Student: The target is a conserved protein from Nitratifractor sp., with this sequence: MTKEKKEYTLSKQLLRSGTAIGALIAEAQYAQSKADFINKMYISLKEANESRYWIRLLTDCEYITENMSTSIYNDVEELIKMLTSSINTTKEKLHEK

The starting binder is an antibody Fv: VH: QVQLQQSRAELARPGASVKMSCKASGYTFTDDIIQWVKQRPGQALEWIGYINMENGKVKNNQKFKDKATLTADKSSSTAYMQLSSLTSDDSAVYYCARDDGLNMYWGQGTTLTVSS VL: DIVLTQSPAILSVTPGDSVSLSCRASQSVENFLHWYQQRSHESPRLLITYANDLASGIPSRFSGNGSGTDFTLNINSVETEDFGMYFCQQTLDVPFTFGGGTKLEIK

Predicted structure:
């Protein structure tokens, strides 16, 4: 596989993951309950984790620069922390009695 | 890769207390939930409670409220469970398990034997 | 407390058979139902989370379905490493109770 064909394939996977995260977070705004919110945000967290994997792969294959990789990776890491914290806060509220 | 290392097997007398540890390693994110589970020989799993490693919040099974005390040291990524007023019914394998929101990682278990 | 009832208690099969294990909750747990495998002298291992989501690293011969009160773990073409105990757990309401387990054993 040429470097250009490999880069196209990997970049398409990253685009799919980012689009899915945005759509799932937007869908979570319509959650009908704390349990529903947890489910929707869990799916978003899975997509964010996949994006982290693809960023690392693109960097290791030198399709993106270290500067671009660091910037995007930090954004995805921050997103993962925010999703995890939101899920845990909602779980704790769900279990309050 | 995530690893949970639990403290060594314990032998205790009735009426004593023991404190077990569960050290997490191999990950960089916080705000984790550590759960504790009891399993007596040949029996099913029994949920004791959880602790949030980031904020220290605890939720206990009411059955274990006066038996088990859950604490955490965030700086060492270590969760603790203290069992008090031990009886032979406390003889079991105790597991910790980490819930990172995506997966569940289990420690190897700590065997407690309470014998007079 | 939400009671989880697993059936059968023991399931004896030959490698290559396909099986279904049942978990029934005493009240709705929505999809907050998880399946674990425990081989002899080992820690539990997550197989299925949220009723039907396959955990990372778990073979596709495992699948889950159900919601509310009735849940099923399916194993298509049982392999020799699949023998052991299987537990369900609910995490909708505290305490996060486990089922009594199903022992999958070689016939």
């Amino acid at each position: 596989m040429t470097k250009e064909k490999k880069e196209y394939t990997l970049s398409k996977q990253l685009l799919r993951s980012g689009t899915a995260i945005g759509a799932l977070i937007a869908e979570a705004q319509y959650a009908q309950s704390k349990a529903d919110f947890i489910n929707k945000m869990y799916i978003s967290l899975k997509e964010a984790n996949e994006s982290r994997y693809w960023i690392r792969l693109l960097t290791d294959c030198e399709y993106i620069t270290e500067n671009m990789s660091t910037s995007i990776y930090n954004d995805v890491e921050e997103l993962i922390k925010m999703l995890t914290s939101s899920i845990n806060t909602t779980k704790e509220k769900l279990h309050e009695k | 890769q995530v690893q949970l290392q639990q403290s060594r097997a314990e032998l205790a007398r009735p009426g004593a207390s023991v404190k077990m540890s569960c050290k997490a390693s191999g990950y960089t994110f916080t705000d984790d939930i550590i759960q504790w589970v009891k399993q007596r020989p040949g029996q099913a799993l029994e949920w004791i409670g959880y602790i949030n490693m980031e904020n220290g919040k605890v939720k206990n099974n009411q059955k274990f409220k006066d038996k088990a005390t859950l604490t955490a040291d965030k700086s060492s990524s270590t969760a603790y469970m203290q069992l008090s007023s031990l009886t032979s019914d406390d003889s079991a394998v105790y597991y910790c398990a980490r819930d990172d929101g995506l997966n569940m990682y289990w420690g190897q278990g700590t065997t407690l034997t309470v014998s007079s | 407390d939400i009671v989880l009832t697993q059936s059968p208690a023991i399931l004896s099969v030959t490698p290559g058979d396909s099986v279904s294990l049942s978990c029934r909750a005493s009240q709705s747990v929505e999809n907050f139902l998880h399946w674990y495998q425990q081989r002899s002298h080992e820690s539990p291992r997550l197989l299925i989370t949220y009723a039907n989501d396959l955990a990372s690293g778990i073979p596709s011969r495992f699948s889950g379905n159900g919601s509310g009160t009735d849940f099923t773990l399916n194993i298509n073409s049982v392999e020799t490493e699949d023998f052991g105990m299987y537990f369900c757990q609910q995490t909708l309401d505290v305490p996060f109770t486990f089922g009594g387990g199903t022992k999958l054993e070689i016939k």

Where do they meet?

Tutor: On a helical surface. The heavy chain, H:, reaches Leu45, Asn88, Lys91 and Glu92, among others; the light chain, L:, covers Ala35, Ile38, Asn39 and Tyr42. Both touch Lys46 and His95. Unprefixed residues are the target's, and numbering runs sequentially along each chain. All structures and binding effects here are computed, not measured. Each step mutates the best design so far, the template.

Student: L:Leu92, in CDR-L3, grazes Leu94 and His95. If we swap in L:L92I, does the predicted hold change?

Tutor: Yes, it weakens, and no reliable pose emerges. Isoleucine branches nearer the backbone, which may suit this loop poorly.

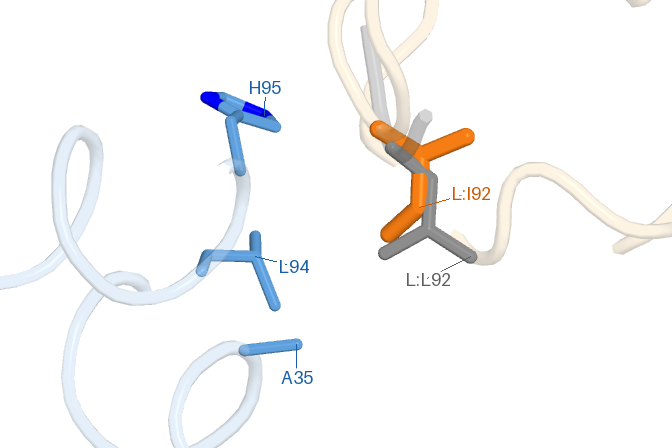
L:L92I near Ala35, Leu94 and His95, with the old side chain gray, the new orange and target residues blue. Here and below, any dashes link polar atoms that lie close in one sampled model; some don't hold up in repeat predictions, and the text doesn't count them.

Student: H:Ile33 in CDR-H1 brushes Asn88, and H:Asp100 in CDR-H3 brushes Leu45. Which is predicted to bind more tightly, H:I33F with H:D100N or the template?

Tutor: The variant, which becomes the template. H:Phe33 packs against Asn88, Lys91 and Glu92, H:Asn100 still only brushes Leu45, and H:Asn55 gains a hydrogen bond to Glu92. The broad ring plausibly fills spare room, but the mutations share the credit.

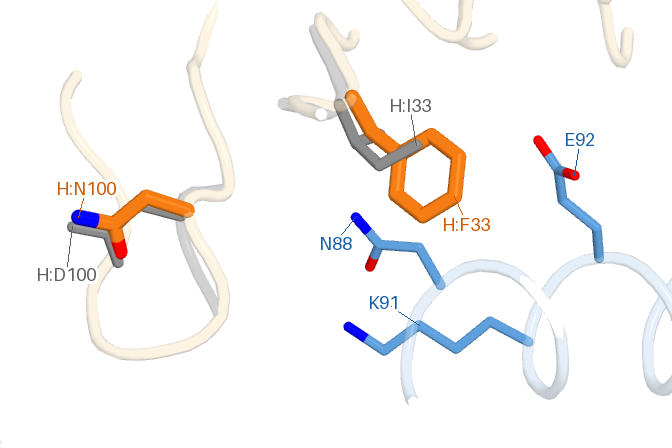
H:I33F and H:D100N, with Asn88, Lys91 and Glu92.

Student: H:Gly101, in CDR-H3, hardly contacts Tyr42 and Leu45. True or false: H:G101N boosts predicted affinity.

Tutor: True, by a large margin, and it is carried forward. H:Asn101 rests on Ile87 and hydrogen-bonds to Asn88 and Lys91, while H:Tyr50 gains packing on His95. The amide apparently reaches polar partners that glycine, lacking a side chain, cannot.

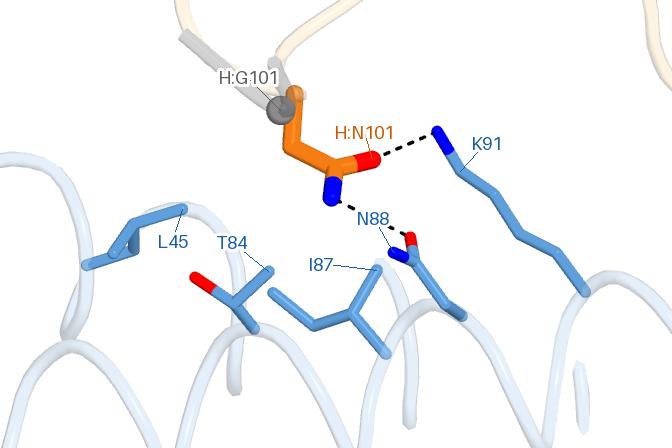
H:G101N among Ile87, Asn88 and Lys91.

Student: If H:N101A replaces that amide, with its bonds to Asn88 and Lys91, does the modelled grip change?

Tutor: Yes, it loosens. Alanine still packs on Ile87 but cannot make those bonds, and H:Asp31 loses contacts with Asn88. That suggests packing alone is insufficient here.

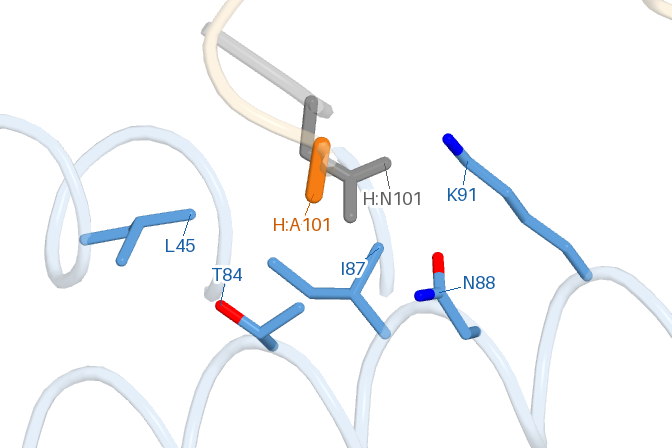
H:N101A beside Ile87, Asn88 and Lys91.

Student: H:Asp31 packs on Thr84 and bonds to Asn88; L:Asp53 bonds to Tyr42 and forms a salt bridge with Lys46. How does H:D31N with L:D53Y compare with the template?

Tutor: Their predicted binding looks equivalent, so the template stays. H:Asn31 keeps only the backbone hydrogen bond to Asn88, and L:Tyr53 packs on Tyr42 and Lys46. The ring may make up for the lost polar contacts.

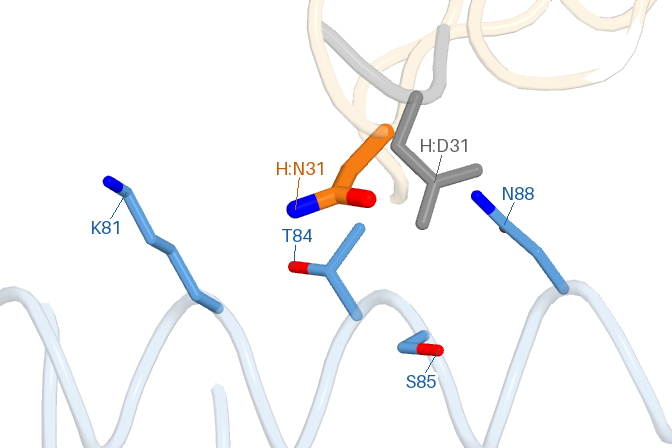
H:D31N near Thr84 and Asn88.

Student: H:Tyr50, in CDR-H2, packs on and hydrogen-bonds to His95. True or false: H:Y50F with L:D53E, lengthening the acid facing Tyr42 and Lys46, raises computed affinity.

Tutor: False; it falls. H:Phe50 makes no lasting contact. L:Glu53 keeps the salt bridge and packs on Tyr42 and Ile43, but no longer bonds to Tyr42. The missing hydroxyl is a plausible cause, though either mutation could be responsible.

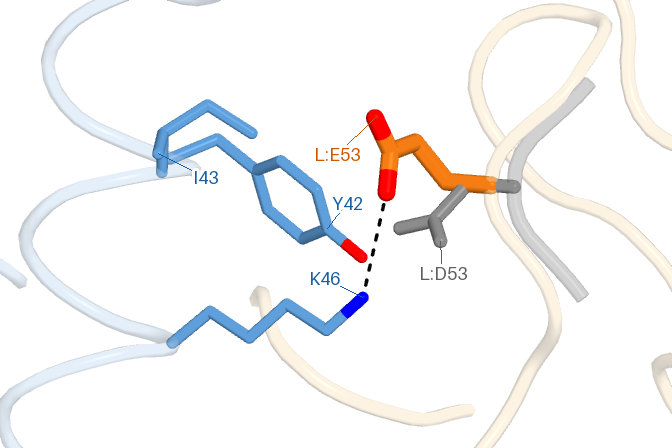
L:D53E beside Tyr42, Ile43 and Lys46.

Student: H:Tyr50 meets His95, and L:Tyr50 in CDR-L2 lies against Tyr42. Do H:Y50Q and L:Y50E together alter the predicted hold?

Tutor: Yes, it is far weaker, with no trustworthy pose. Flexible polar side chains probably cannot replace the flat packing surfaces of both rings.

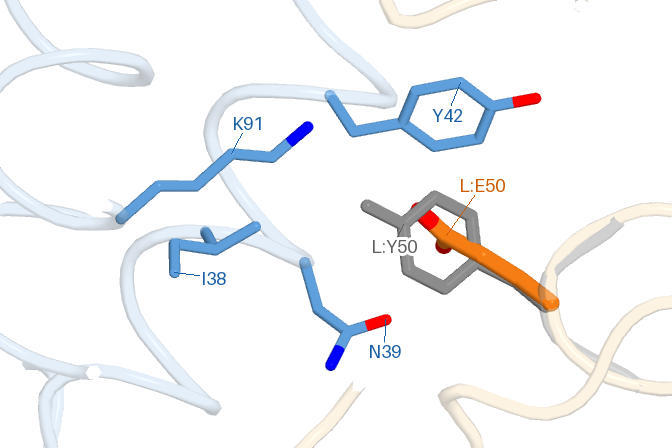
L:Y50E laid onto the template's pose, near Ile38, Asn39, Tyr42 and Lys91.

Student: In CDR-L1, L:Asn31 hydrogen-bonds to Asn39, and L:Phe32 covers Ala35 and Ile38. Which should bind more tightly, L:N31T with L:F32V or the template?

Tutor: The template, by prediction. L:Thr31 only skims Asn39, and L:Val32 only skims Ala35. Both seem too short, and new contacts elsewhere, including L:Glu30 bonding to Ser33, do not compensate.

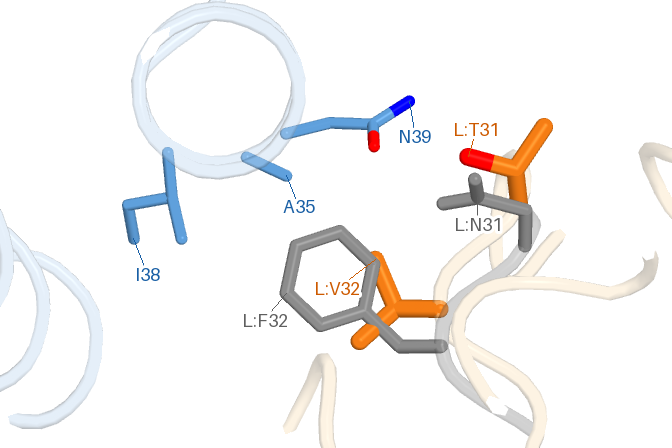
L:N31T and L:F32V facing Ala35, Ile38 and Asn39.

Student: True or false: H:N101L, replacing the asparagine that engages Ile87, Asn88 and Lys91, improves expected affinity.

Tutor: False; it drops sharply. Leucine packs on Leu45, Thr84 and Ile87 but offers no hydrogen bonds, and packing on His95 and Tyr42 is lost elsewhere. Nonpolar bulk beside Asn88 and Lys91 may explain why it fares worse than alanine.

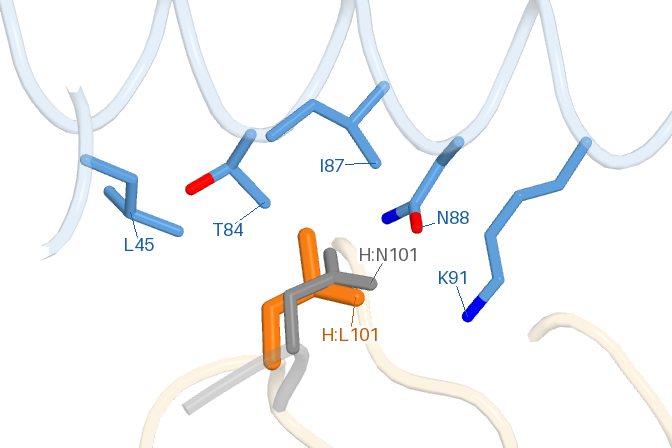
H:N101L among Leu45, Thr84, Ile87, Asn88 and Lys91.

Student: The framework residue L:Thr49 just reaches Tyr42. Does L:T49W change the modelled hold?

Tutor: Yes, it weakens. Tryptophan packs on and bonds to Tyr42, but L:Asp53 loses its packing there, and H:Asp31 loses a bond to Asn88. The large ring may displace existing contacts.

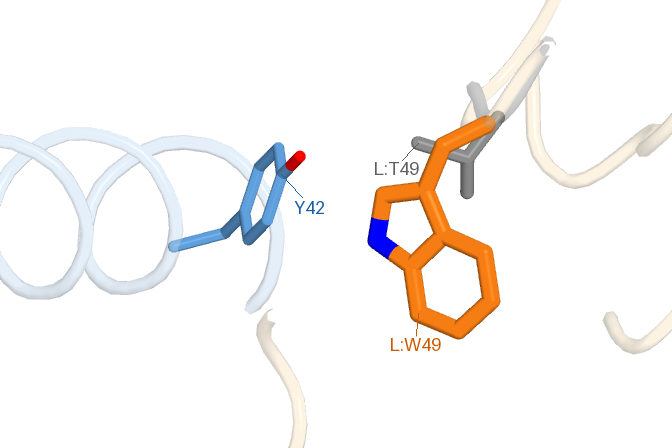
L:T49W next to Tyr42.

Student: H:Phe33 lies against Asn88 and Glu92. Which is predicted to bind more tightly, H:F33L or the template?

Tutor: Neither, so the template stands. Leucine keeps the Asn88 packing, and H:Lys57 gains a salt bridge to Glu92, while H:Asp31 and H:Tyr50 lose contacts. An aromatic ring seems optional here.

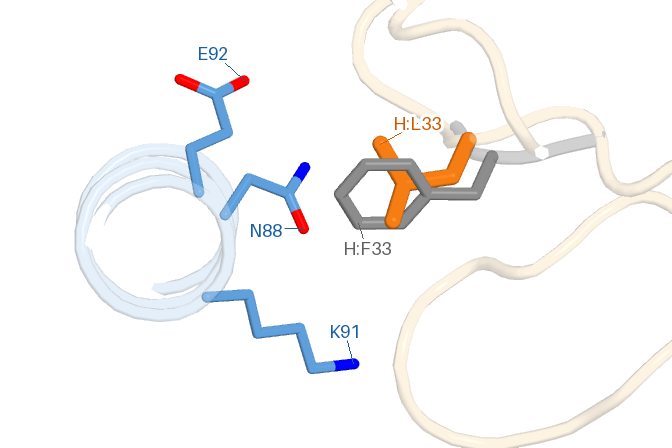
H:F33L by Asn88, Lys91 and Glu92.

Student: H:Asp31 meets Thr84 and Asn88, while L:Leu92 lightly touches Ala35, Leu94 and His95. True or false: H:D31N with L:L92S lifts predicted affinity.

Tutor: False; it declines. H:Asn31 retains Thr84 packing and the backbone bond to Asn88, while L:Ser92 merely grazes His95. H:D31N appeared earlier in a neutral pair, so suspicion leans toward losing leucine's shape, without proof.

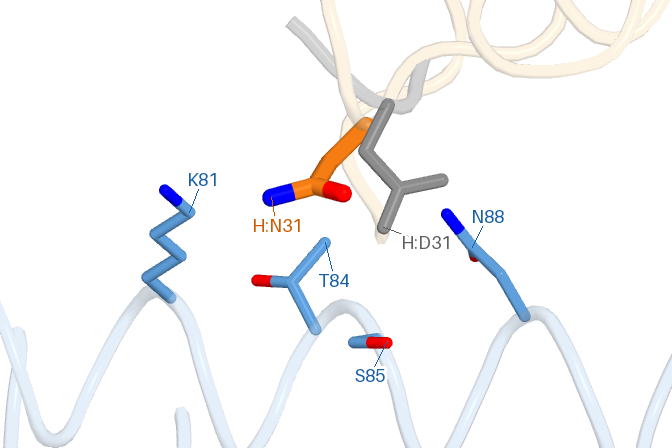
H:D31N with Lys81, Thr84, Ser85 and Asn88.

Student: H:Asn100 brushes Leu45, and H:Asn101 bonds to Asn88 and Lys91. If H:N100D and H:N101G restore the starting residues, does the computed grip change?

Tutor: Yes, it slackens. H:Asp100 has no stable contact, and H:Gly101 only skirts Tyr42 and Leu45. That fits the earlier gain from asparagine at H:101.

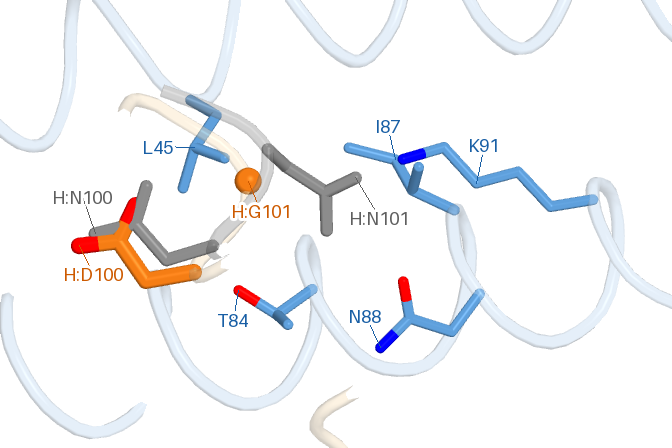
H:N100D and H:N101G near Leu45, Ile87, Asn88 and Lys91.

Student: H:F33L changes the ring on Asn88 and Glu92, and H:N101W changes the amide on Asn88 and Lys91. Does this pair or the template bind more tightly?

Tutor: The template is predicted to, by far; the variant has no dependable pose. H:F33L alone is neutral, so tryptophan is the likely cause, presumably through crowding.

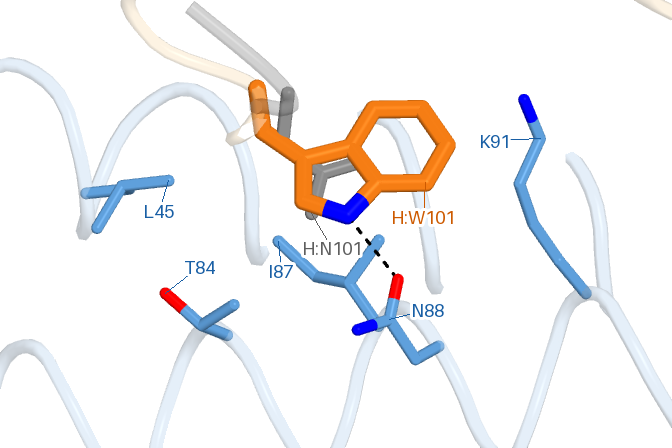
H:N101W with Ile87, Asn88 and Lys91.

Student: True or false: L:F32Y, adding a hydroxyl to the ring on Ala35 and Ile38, boosts modelled affinity.

Tutor: False; it stays level, and the template is unchanged. Tyrosine packs on Ala35 and bonds to its backbone, but the Ile38 packing goes, as do some H:Asp31 contacts with Asn88. It looks like an even trade.

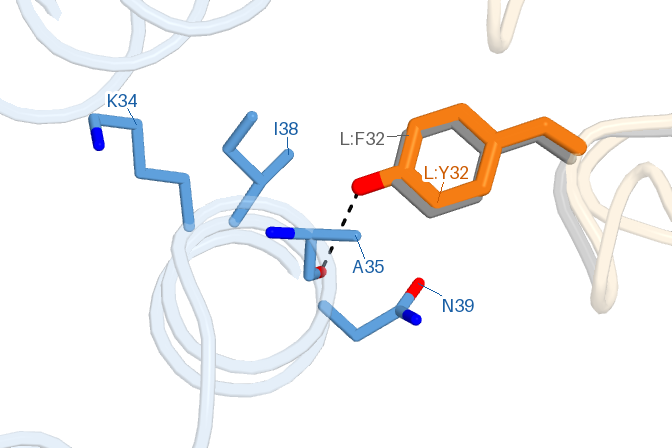
L:F32Y beside Ala35, Ile38 and Asn39.

Student: H:Phe29 in CDR-H1 initially packs on Arg52 and Glu77 but has no steady contact in this template. L:Phe96 in CDR-L3 rests on His95. Do H:F29I and L:F96L change the predicted hold?

Tutor: Yes, it strengthens, and both enter the template. H:Ile29 packs on Glu77, Ile80 and Lys81, and L:Leu96 keeps the His95 contact. H:Tyr27 bonds to Glu77 and H:Thr30 packs on Ile80 and Thr84, although H:Asp31 lets go of Asn88. CDR-H1 seems to settle along the helix, but neither mutation is tested alone.

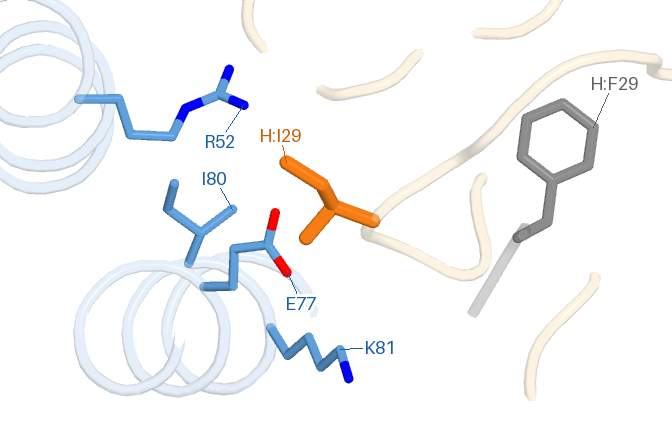
H:F29I with Arg52, Glu77, Ile80 and Lys81, the old binder laid onto the new pose.

Student: H:Asp99 forms a salt bridge with Lys91, and H:Asn100 grazes Leu45 and Thr84. Which is expected to bind more tightly, H:D99E with H:N100I or the template?

Tutor: The template. H:Glu99 keeps the bridge and H:Ile100 grazes Thr84, so local contacts explain little. CDR-H1 trades contacts with Glu77 and Ile80 for others with Lys81 and Ser85, perhaps a poorer fit.

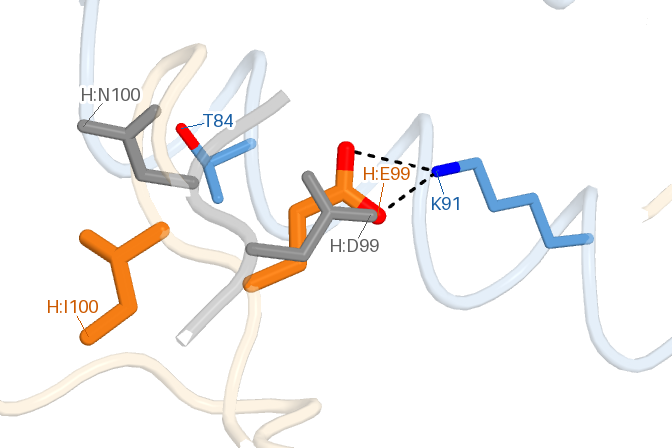
H:D99E and H:N100I near Thr84 and Lys91.

Student: H:Asn101 bonds to Asn88 and Lys91, and L:Tyr50 packs on Tyr42. True or false: H:N101Q with L:Y50L increases predicted affinity.

Tutor: False; it falls steeply. Yet glutamine keeps those bonds and packs on Leu45 and Ile87, and leucine still meets Tyr42. H:Glu54 loses its bond to Ser85, but the contacts hardly explain so large a drop. Extra length at H:101 or the lost ring could matter.

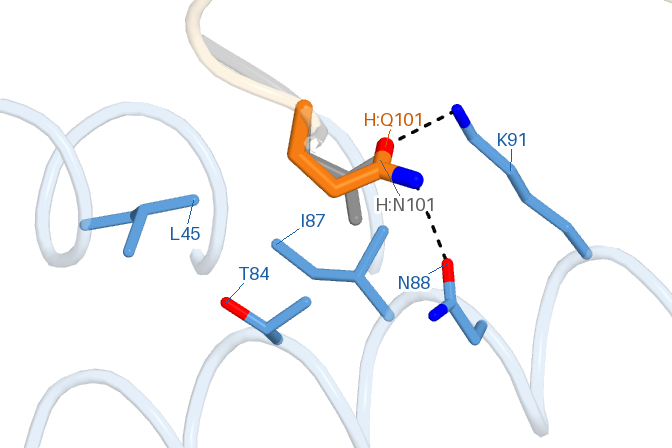
H:N101Q among Leu45, Ile87, Asn88 and Lys91.

Student: Which design is best overall?

Tutor: The one carrying H:F29I, H:I33F, H:D100N, H:G101N and L:F96L. It is predicted to bind far better than the start, with a confidently modelled interface: VH: QVQLQQSRAELARPGASVKMSCKASGYTITDDFIQWVKQRPGQALEWIGYINMENGKVKNNQKFKDKATLTADKSSSTAYMQLSSLTSDDSAVYYCARDNNLNMYWGQGTTLTVSS VL: DIVLTQSPAILSVTPGDSVSLSCRASQSVENFLHWYQQRSHESPRLLITYANDLASGIPSRFSGNGSGTDFTLNINSVETEDFGMYFCQQTLDVPLTFGGGTKLEIK

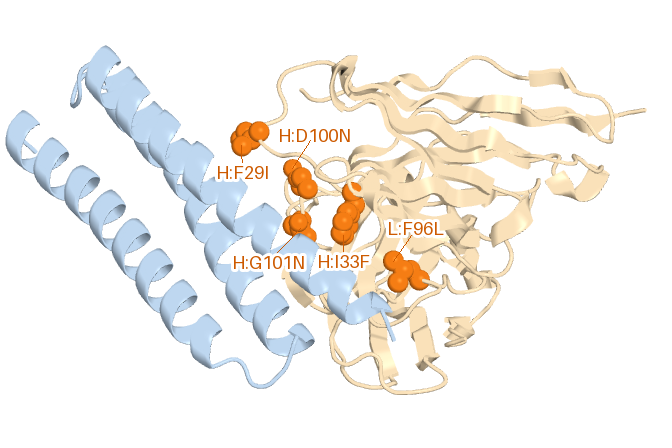
The final complex, target pale blue and binder pale orange, with side chains that differ from the start as orange spheres.

Student: What does this target want from a binder?

Tutor: Above all, the predictions favor a compact amide, asparagine, at H:101, bonding to Asn88 and Lys91. Around it, the best design has a short acid at H:99 for Lys91, H:Asn52 bonding to Glu92, and H:Leu102 against Leu45, Lys46 and Asn49. Phenylalanine or leucine at H:33 covers Asn88, and isoleucine at H:29 lies along Glu77, Ile80 and Lys81.

They also favor tyrosine at H:50 for His95 and at L:50 for Tyr42, asparagine at L:31 for Asn39, an aromatic ring at L:32 over Ala35, and leucine at L:92 and L:96 by Leu94 and His95. Aspartate at L:53 serves Tyr42 and Lys46, though tyrosine appears tolerable. Several of these preferences rest on paired mutations.

They disfavor glycine, alanine or bulky side chains at H:101, tryptophan at L:49, isoleucine at L:92, shrinking L:31 and L:32 together, and replacing both position-50 tyrosines with flexible polar residues.